The target is a FeoA-family protein from Nitrobacteraceae, possibly a single domain of a longer chain; proteins of this family are associated with bacterial uptake of ferrous iron.

Target sequence: MTQIPHHNGHSHHQPILLGNARRGYRGVVQAIDPQRGTSSLQPVELESRLIELGFVEGAKVEVLHEGIIGRDPIAVRVDNITIAVRRREAMAVVLM

The binder is a minibinder of 63 residues, and it begins as this starting design: GFTEDEREIAEYLAILYKANEGKDREEIEKQPSFRYAIKDAKERGYSKEEAKELAKRYMEEIQ

Modelled complex:
């Protein structure tokens, strides 16, 4: 079993992806899986960008704001830094 | 209105500014997410100053 159980209920095998998270969600980064993201960047470049934004294993995240159209992009606090990210790219960020 | 490219540039910068409300703009502009937004805008043919103006217009229109 490689997934961490979700606190809101029974243990689950389903990943929680930052790209699906709504305002107010709090989580911890488990991993980056760039194949889950959609971007003009190649997967390795998308992963590198997300790492530079602070999305590393164990980082605490909180979704603070959502854009008006399509609730996108999102503003996310990653540990102590507030950044912006598109939901399609944030699908690459797996939370525990 | 905004073209698709203009809206995408403006939306990203607008939410970044909103999320960092109260911080010095120079501090915000040093962040990796701002630098990536500007890099992406330049690849679409927009200068840094044009991207910032798009964000300003967008924020004024959605008030």
């Amino acid at each position: 079993m490689t997934q961490i159980p979700h606190h809101n209920g029974h243990s689950h095998h389903q990943p929680i992806l930052l790209g699906n998270a709504r305002r107010g969600y709090r989580g911890v980064v488990q991993a980056i899986d760039p194949q889950r993201g959609t971007s003009s960047l190649q997967p390795v470049e998308l992963e590198s960008r997300l790492i530079e934004l602070g999305f590393v294993e164990g980082a605490k995240v909180e979704v603070l704001h959502e854009g008006i159209i399509g609730r996108d992009p999102i503003a996310v606090r990653v540990d102590n830094i507030t950044i912006a990210v598109r939901r399609r790219e944030a699908m690459a960020v797996v939370l525990m | 209105g905004f073209t698709e490219d203009e809206r995408e540039i403006a939306e990203y910068l607008a939410i970044l500014y909103k999320a960092n409300e109260g911080k010095d703009r120079e501090e915000i502009e040093k962040q990796p997410s701002f630098r990536y937004a500007i890099k992406d805008a330049k690849e679409r043919g927009y200068s840094k100053e044009e991207a910032k103006e798009l964000a300003k217009r967008y924020m004024e229109e959605i008030q």

The site on the target combines a helical patch (Arg49, Glu52, Leu53), strand residues (His65, Glu66, Ile74, Ala75 and Ile81 to Val85) and loop residues (Gly67 to Ile69, Asp72, Pro73, Arg86), with Arg88 on a further helix. It is greasy in the middle and charged at the edges. The binder meets it mainly with helix 1 and helix 3. Every structure and every binding outcome discussed here comes from computation; nobody has measured them.

Q: The starting design is the first current lead. Would Glu11→Asn/Tyr36→Ala/Lys39→Arg be a gain or a loss for binding to the target?

A: A loss, and a large one, by prediction. In the lead, helix 1's Glu11 forms a salt bridge with target Arg86, while helix 3's Tyr36 lies against target Arg49, Glu52 and Leu53 and hydrogen-bonds to Glu52. Lys39 sits near Arg49, like charge beside like. The mutant's modelled placement is too uncertain to read new contacts from. A likely factor is that alanine is far too small to replace tyrosine, but the three mutations are not separated. The lead stays.

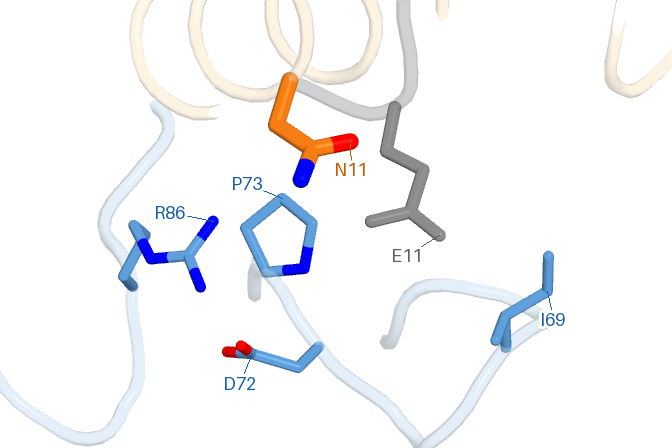
Close-up of Glu11→Asn near target Ile69, Asp72, Pro73 and Arg86, with the old side chain gray, the new one orange and the target's residues blue. In every panel, a dashed line is a polar contact in that particular model; the text follows the consensus of the predictions, so the two can differ.

Q: If you tried Tyr12→Asn/Pro32→Lys/Tyr36→Phe in the binder, what outcome for binding would you anticipate?

A: A steep decline is predicted. Tyr12, on helix 1, rests on target Ala84 and hydrogen-bonds to its backbone; Asn12 reaches Arg86 instead. Lys32 still touches Glu52 and adds a hydrogen bond to its backbone. Phe36 keeps Tyr36's three neighbours but loses the hydrogen bond to Glu52. Salt bridges from the binder's Arg35 and Asp40 vanish too. Perhaps small, polar asparagine serves the greasy patch poorly, though the blame cannot be assigned. The lead is unchanged.

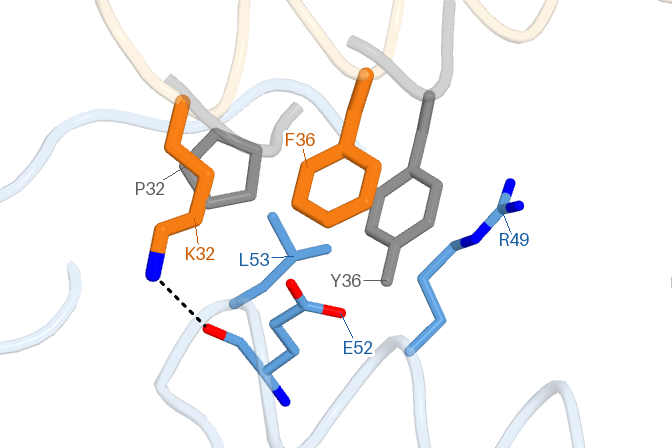
Close-up of Tyr36→Phe and Pro32→Lys near target Arg49, Glu52 and Leu53.

Q: Could I trouble you to assess whether Tyr12→Leu/Ile15→Phe turns this binder into a better or a worse binder?

A: A much worse binder, the prediction says. Yet both new side chains find plenty to touch: Leu12 meets target Pro73, Ala84, Val85 and Arg86, and Phe15 keeps all of Ile15's neighbours (His65, Glu66, Pro73, Ile74, Ala75) while adding Gly67. Elsewhere, Glu11 loses its salt bridge with Arg86, and Tyr36 trades its hydrogen bond to Glu52 for one to Glu89. Those losses may contribute, but the contacts don't fully explain so large a drop. The lead holds.

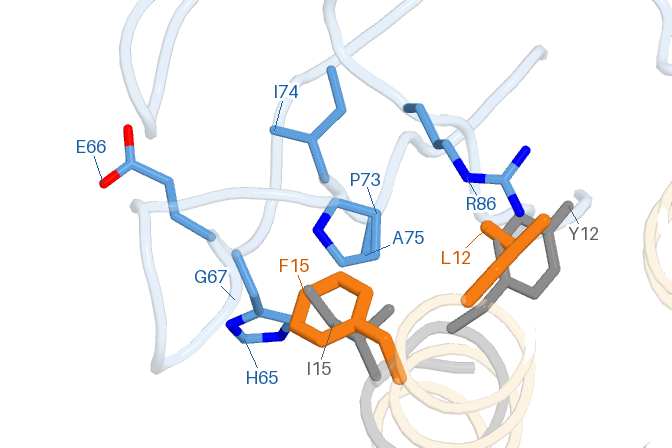
Close-up of Ile15→Phe and Tyr12→Leu near target His65, Glu66, Gly67, Pro73, Ile74, Ala75 and Arg86.

Q: If Glu11→Tyr/Arg35→Leu were adopted, would it be worth keeping for binding purposes?

A: No, predicted binding declines sharply with it. Glu11 gives up its salt bridge with target Arg86, and Tyr11 leans on Ile69 instead. On helix 3, Arg35 has a salt bridge with target Glu52, whereas Leu35 finds no lasting partner. The binder's Glu8 does pick up Arg86, but the net charge pairing still shrinks, which probably hurts. Which mutation matters more is unknown, and neither is kept.

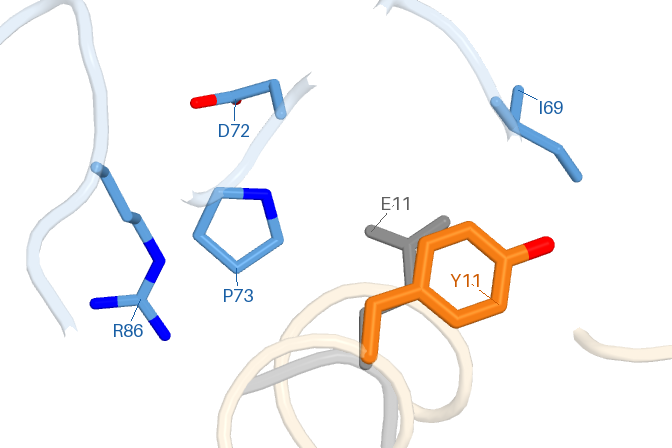
Close-up of Glu11→Tyr near target Ile69, Asp72, Pro73 and Arg86.

Q: Is complex formation with the target favoured or disfavoured by Tyr36→Gln/Asp40→Ile?

A: Strongly disfavoured, according to the model. Gln36 still touches target Arg49 and Leu53 and hydrogen-bonds to Arg49, but contact with Glu52 is gone. Asp40, also on helix 3, had a salt bridge with Arg49; Ile40 only grazes that residue. An uncharged side chain cannot pair with arginine's positive charge, a plausible part of the loss. The two mutations come together, so their shares stay unknown, and the lead stands.

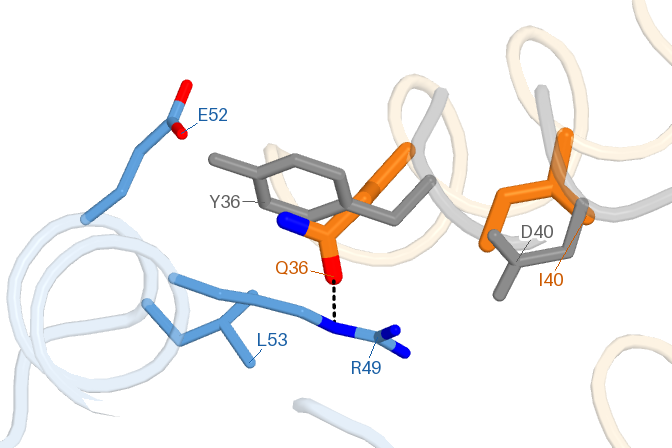
Close-up of Tyr36→Gln and Asp40→Ile near target Arg49, Glu52 and Leu53.

Q: Would Lys18→Ala/Ala19→Tyr/Tyr36→Met be a gain or a loss for binding to the target?

A: A loss, again predicted to be large. In the lead, Lys18 lies along target His65, and its small neighbour Ala19 sits lightly near His65, Ala75 and Thr82. Tyr36 covers the helical patch. The mutant has no reliably modelled placement, so its contacts cannot be read. One possibility is that bulky Tyr19 crowds a spot where alanine fits, but this mutant alone cannot show it. The lead remains.

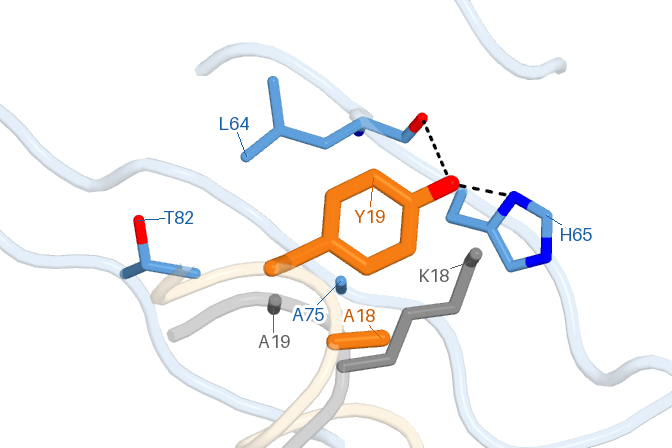
Close-up of Ala19→Tyr and Lys18→Ala near target Leu64, His65, Ala75 and Thr82.

Q: If you tried Asn20→Thr/Ser33→Phe in the binder, what outcome for binding would you anticipate?

A: A marked decline, on the computed ranking. Thr20, at the end of helix 1, touches target Thr82 more firmly than Asn20 did. Phe33, on helix 3, still meets Ile83, as Ser33 did. Tyr12 even gains contact with Arg86, while Leu16 loses Ala84. Little here accounts for a large loss; the bulk of Phe33 is a suspect, no more. Neither mutation is carried forward.

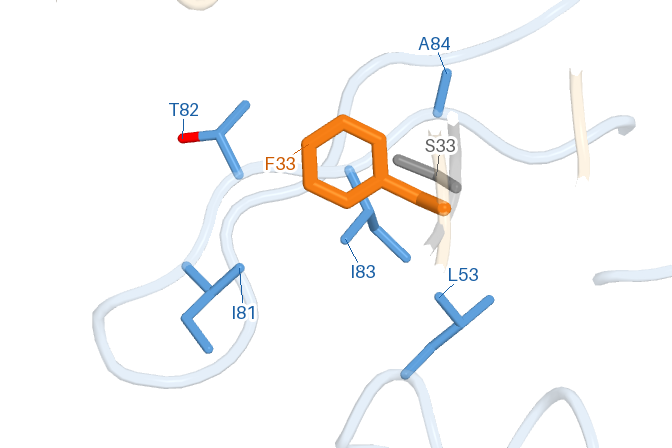
Close-up of Ser33→Phe near target Leu53, Ile81, Thr82, Ile83 and Ala84.

Q: Could I trouble you to assess whether Glu11→Met/Tyr36→Glu turns this binder into a better or a worse binder?

A: A far worse binder, by prediction. Met11 has no charge to offer target Arg86, where Glu11 had a salt bridge. Glu36 replaces an aromatic ring with a negative charge in a spot that includes target Glu52, and like charges repel, which probably counts against it. The modelled placement is again too uncertain to show what either new residue touches, and the mutations are not tested apart. The lead is kept.

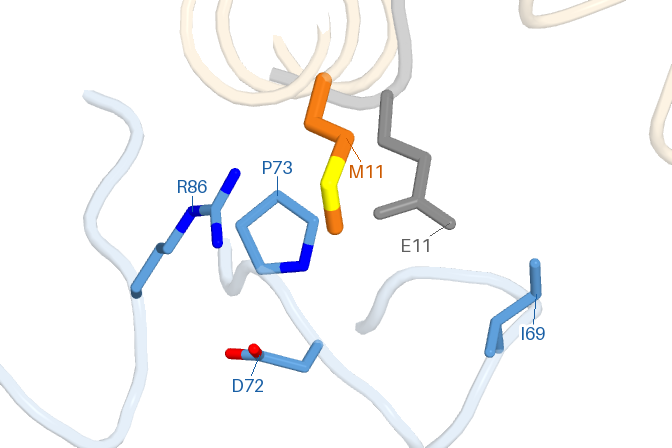
Close-up of Glu11→Met near target Ile69, Asp72, Pro73 and Arg86.

Q: If Glu8→Ser/Tyr12→Ser were adopted, would it be worth keeping for binding purposes?

A: No, binding is predicted to decline with it, plainly though not drastically. Glu8, on helix 1, makes a salt bridge with target Arg88, and its backbone hydrogen-bonds to Arg86. Ser8 keeps the backbone bond and adds a side-chain one to Arg86, but loses the salt bridge. Ser12 swaps Tyr12's contacts at Ala84 for a hydrogen bond to Arg86. Serine is small and uncharged, so lost charge and lost surface may both matter. The lead survives.

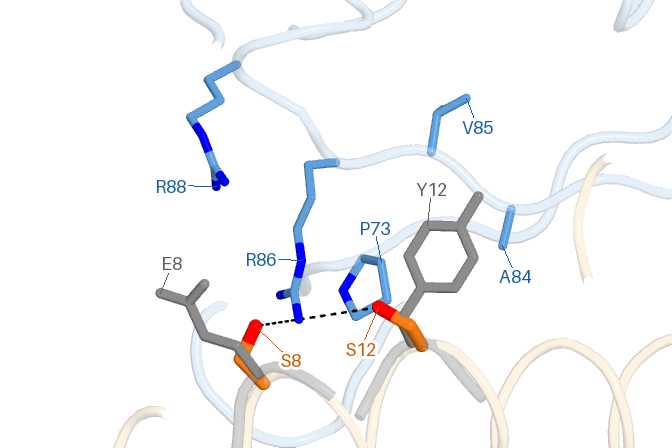
Close-up of Tyr12→Ser and Glu8→Ser near target Pro73, Ala84, Val85, Arg86 and Arg88.

Q: Is complex formation with the target favoured or disfavoured by Ile15→Leu/Lys18→Val/Ala19→Ser?

A: Neither; predicted formation is about the same. Leu15 keeps target Pro73, Ile74 and Ala75 but drops His65 and Glu66. Val18 loses Lys18's hold on His65, and Ser19 sits as lightly as Ala19 did. Tyr12 gains Pro73 and Asn20 gains Thr82, which may offset the losses. Leucine is close to isoleucine in size and greasiness, so a mild effect is reasonable. With no improvement, the lead stays.

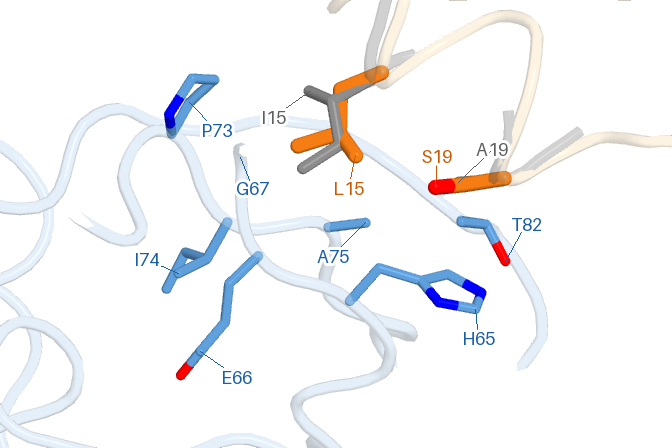
Close-up of Ile15→Leu and Ala19→Ser near target His65, Glu66, Gly67, Pro73, Ile74, Ala75 and Thr82.

Q: Would Glu11→Gln/Ser33→Asn/Tyr36→Phe be a gain or a loss for binding to the target?

A: A gain, as predicted. Gln11 gives up the salt bridge with target Arg86 and sits only loosely near Ile69, Pro73 and Arg86, while the binder's Glu8 now pairs with Arg86 as well as Arg88. Asn33 touches Leu53 and Ile83 and hydrogen-bonds to the backbone of Ala84, more than Ser33 managed. Phe36 keeps Arg49, Glu52 and Leu53 without the hydrogen bond to Glu52. Asn33's extra polar reach may help, but the credit is shared. All three mutations carry forward in a new current lead.

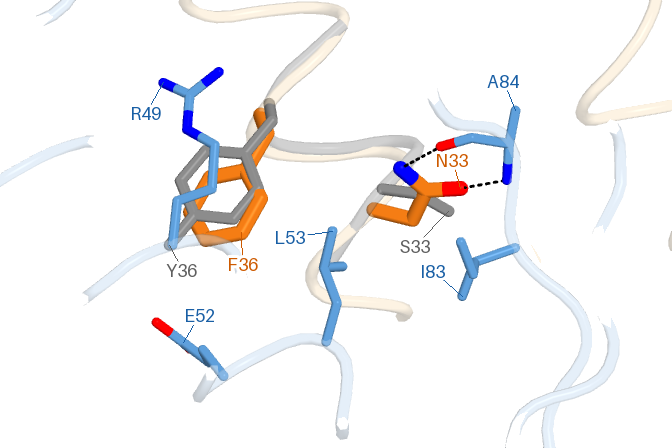
Close-up of Tyr36→Phe and Ser33→Asn near target Arg49, Glu52, Leu53, Ile83 and Ala84.

Q: If you tried Tyr12→Ile/Glu61→Lys in the binder, what outcome for binding would you anticipate?

A: An improvement is predicted. Tyr12 had been touching target Ala84, Val85 and Arg86, with a hydrogen bond to Ala84's backbone. Ile12 gives up that bond and Arg86 but gains Pro73, keeping Ala84 and Val85. Residue 61, on helix 4, has no steady target contact before or after. A compact greasy side chain plausibly suits this greasy patch, though the contacts cannot rule out a contribution from Lys61. Both mutations join the lead.

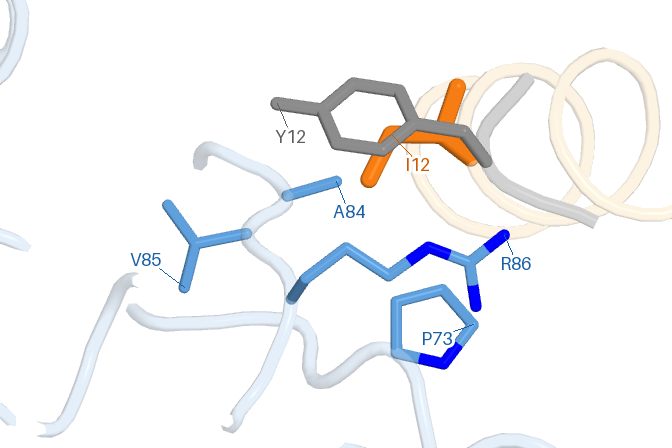
Close-up of Tyr12→Ile near target Pro73, Ala84, Val85 and Arg86.

Q: Could I trouble you to assess whether Glu8→Ser/Asn20→Ser turns this binder into a better or a worse binder?

A: A much worse binder, in the computed ranking. Glu8 has salt bridges with both target Arg86 and Arg88; Ser8 retains the backbone hydrogen bond to Arg86 and adds a side-chain one, but has no charge to pair. Asn20 hydrogen-bonds to the backbone of Thr82, and the shorter Ser20 makes no steady contact. Both losses probably hurt, in unknown proportion. The lead is unchanged.

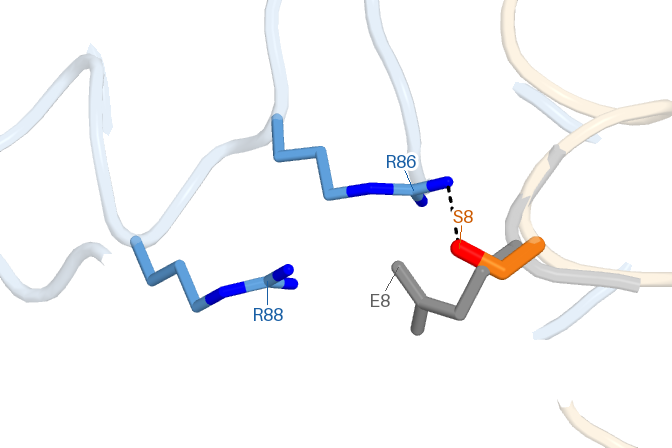
Close-up of Glu8→Ser near target Arg86 and Arg88.

Q: If Gln11→Glu/Tyr58→Phe were adopted, would it be worth keeping for binding purposes?

A: Not especially; predicted binding barely changes. Gln11 touches target Pro73 and hydrogen-bonds to Arg86; Glu11 touches Pro73 too and forms a salt bridge with Arg86. Tyr58, on helix 4, only skims Ile69, and Phe58 loses even that. Glutamine and glutamate are similar in size and both can engage arginine, which may be why little shifts. The lead keeps Gln11 and Tyr58.

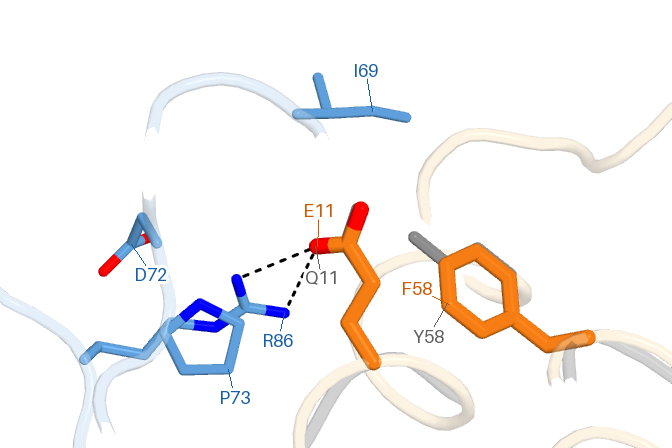
Close-up of Gln11→Glu and Tyr58→Phe near target Ile69, Asp72, Pro73 and Arg86.

Q: Is complex formation with the target favoured or disfavoured by Ile15→Met/Lys18→Tyr?

A: Favoured, the model predicts. Met15 keeps target His65, Glu66, Pro73 and Ala75, and exchanges Ile74 for Ala84. Tyr18 rests on His65 just as Lys18 did, now with an aromatic ring. Asn20 also gains contact with Thr82. Methionine's long, flexible, greasy side chain may suit this surface, but the two mutations are not separated. Both are carried into the new current lead.

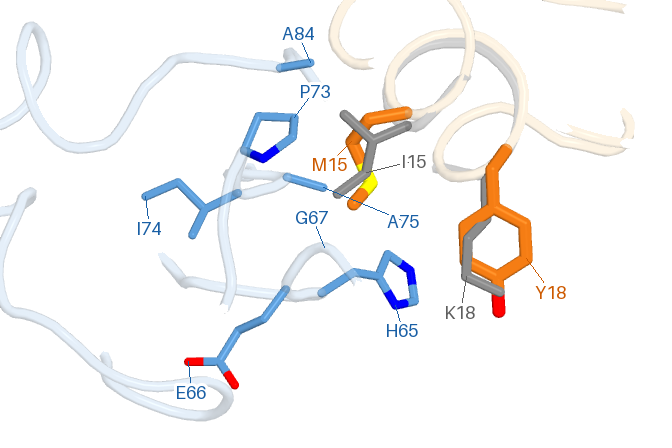
Close-up of Ile15→Met and Lys18→Tyr near target His65, Glu66, Gly67, Pro73, Ile74, Ala75 and Ala84.

Q: Would Tyr18→Ala/Phe36→Met be a gain or a loss for binding to the target?

A: Neither one, by prediction; the mutant ranks about level. Ala18 loses Tyr18's contact with target His65, while Met36 touches the same Arg49, Glu52 and Leu53 as Phe36. Methionine is also large and greasy, a fair reason for it to stand in at position 36, though a small effect from one mutation could mask the other. The lead retains Tyr18 and Phe36.

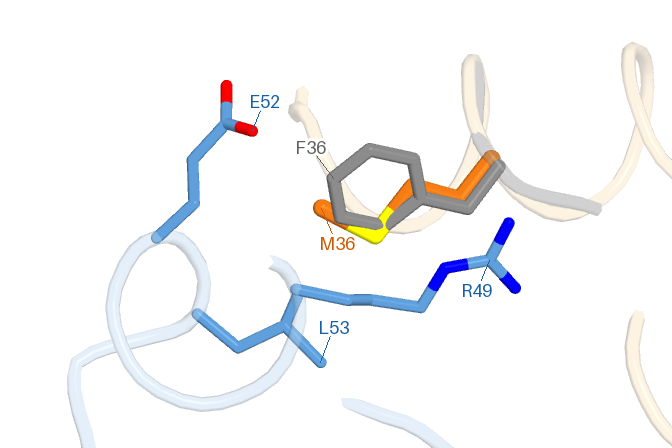
Close-up of Phe36→Met near target Arg49, Glu52 and Leu53.

Q: If you tried Asn20→Glu/Tyr58→Val in the binder, what outcome for binding would you anticipate?

A: A large decline is predicted. Glu20 still touches target Thr82 but loses Asn20's hydrogen bond to that residue's backbone. Val58 drops Tyr58's faint contact with Ile69. The lost hydrogen bond is the clearer change and may be part of the cause, but the pair is not taken apart. Neither mutation is kept.

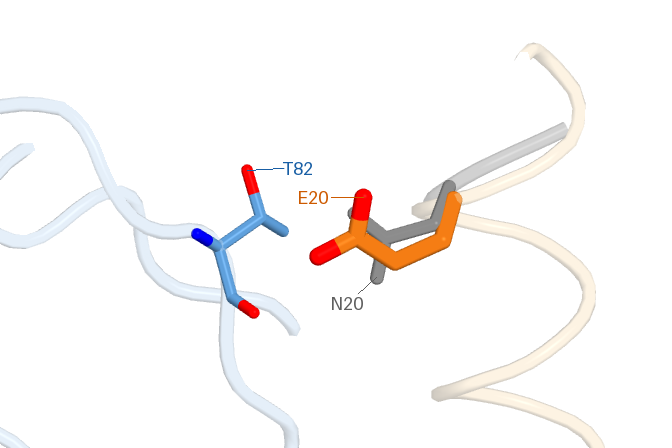
Close-up of Asn20→Glu near target Thr82.

The overall best is therefore the lead carrying Gln11, Ile12, Met15, Tyr18, Asn33, Phe36 and Lys61, predicted to rank far better than the starting design: GFTEDEREIAQILAMLYYANEGKDREEIEKQPNFRFAIKDAKERGYSKEEAKELAKRYMEKIQ

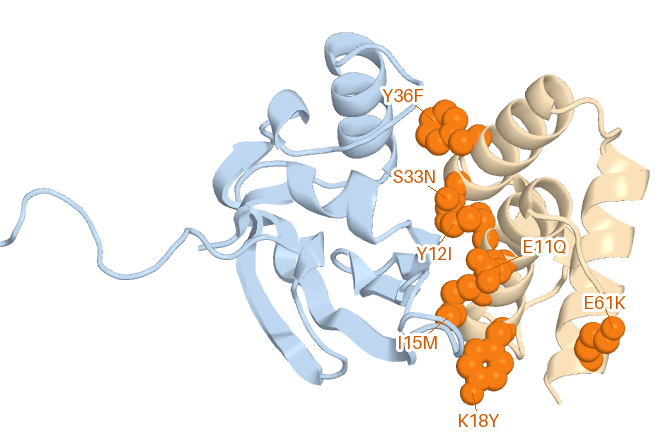
The whole final complex, with the target pale blue, the binder pale orange and the side chains that differ from the start shown as orange spheres.

Q: So what does this target want from a binder?

A: The predictions favor a greasy centre framed by matched charges. On helix 1, position 12 does best with isoleucine against target Pro73, Ala84 and Val85; asparagine and serine appear only in losing mutants, and so does leucine, but alongside Phe15. Position 15 wants a flexible or branched greasy side chain: methionine is in the best design, and leucine is tolerated. Position 36, on helix 3, wants a large greasy side chain over Arg49, Glu52 and Leu53. Phenylalanine serves, methionine seems to hold level, and alanine, glutamine and glutamate all sit in failing mutants.

Around that centre, keep Glu8 for Arg86 and Arg88, Arg35 for Glu52, and Asp40 for Arg49; each mutant that removes one of these is predicted to lose, though always with a second mutation present. Position 11 accepts glutamine or glutamate near Arg86, while asparagine, tyrosine and methionine fare badly in company. Asn20 and Asn33 offer hydrogen bonds to the backbones of Thr82 and Ala84, and every replacement tried at position 20 falls in a losing mutant. Position 18 looks forgiving. What to avoid, then, is stripping charge from the rim, putting small or polar residues into the greasy centre, and adding bulk at positions 19 or 33, the last a caution rather than a proven rule.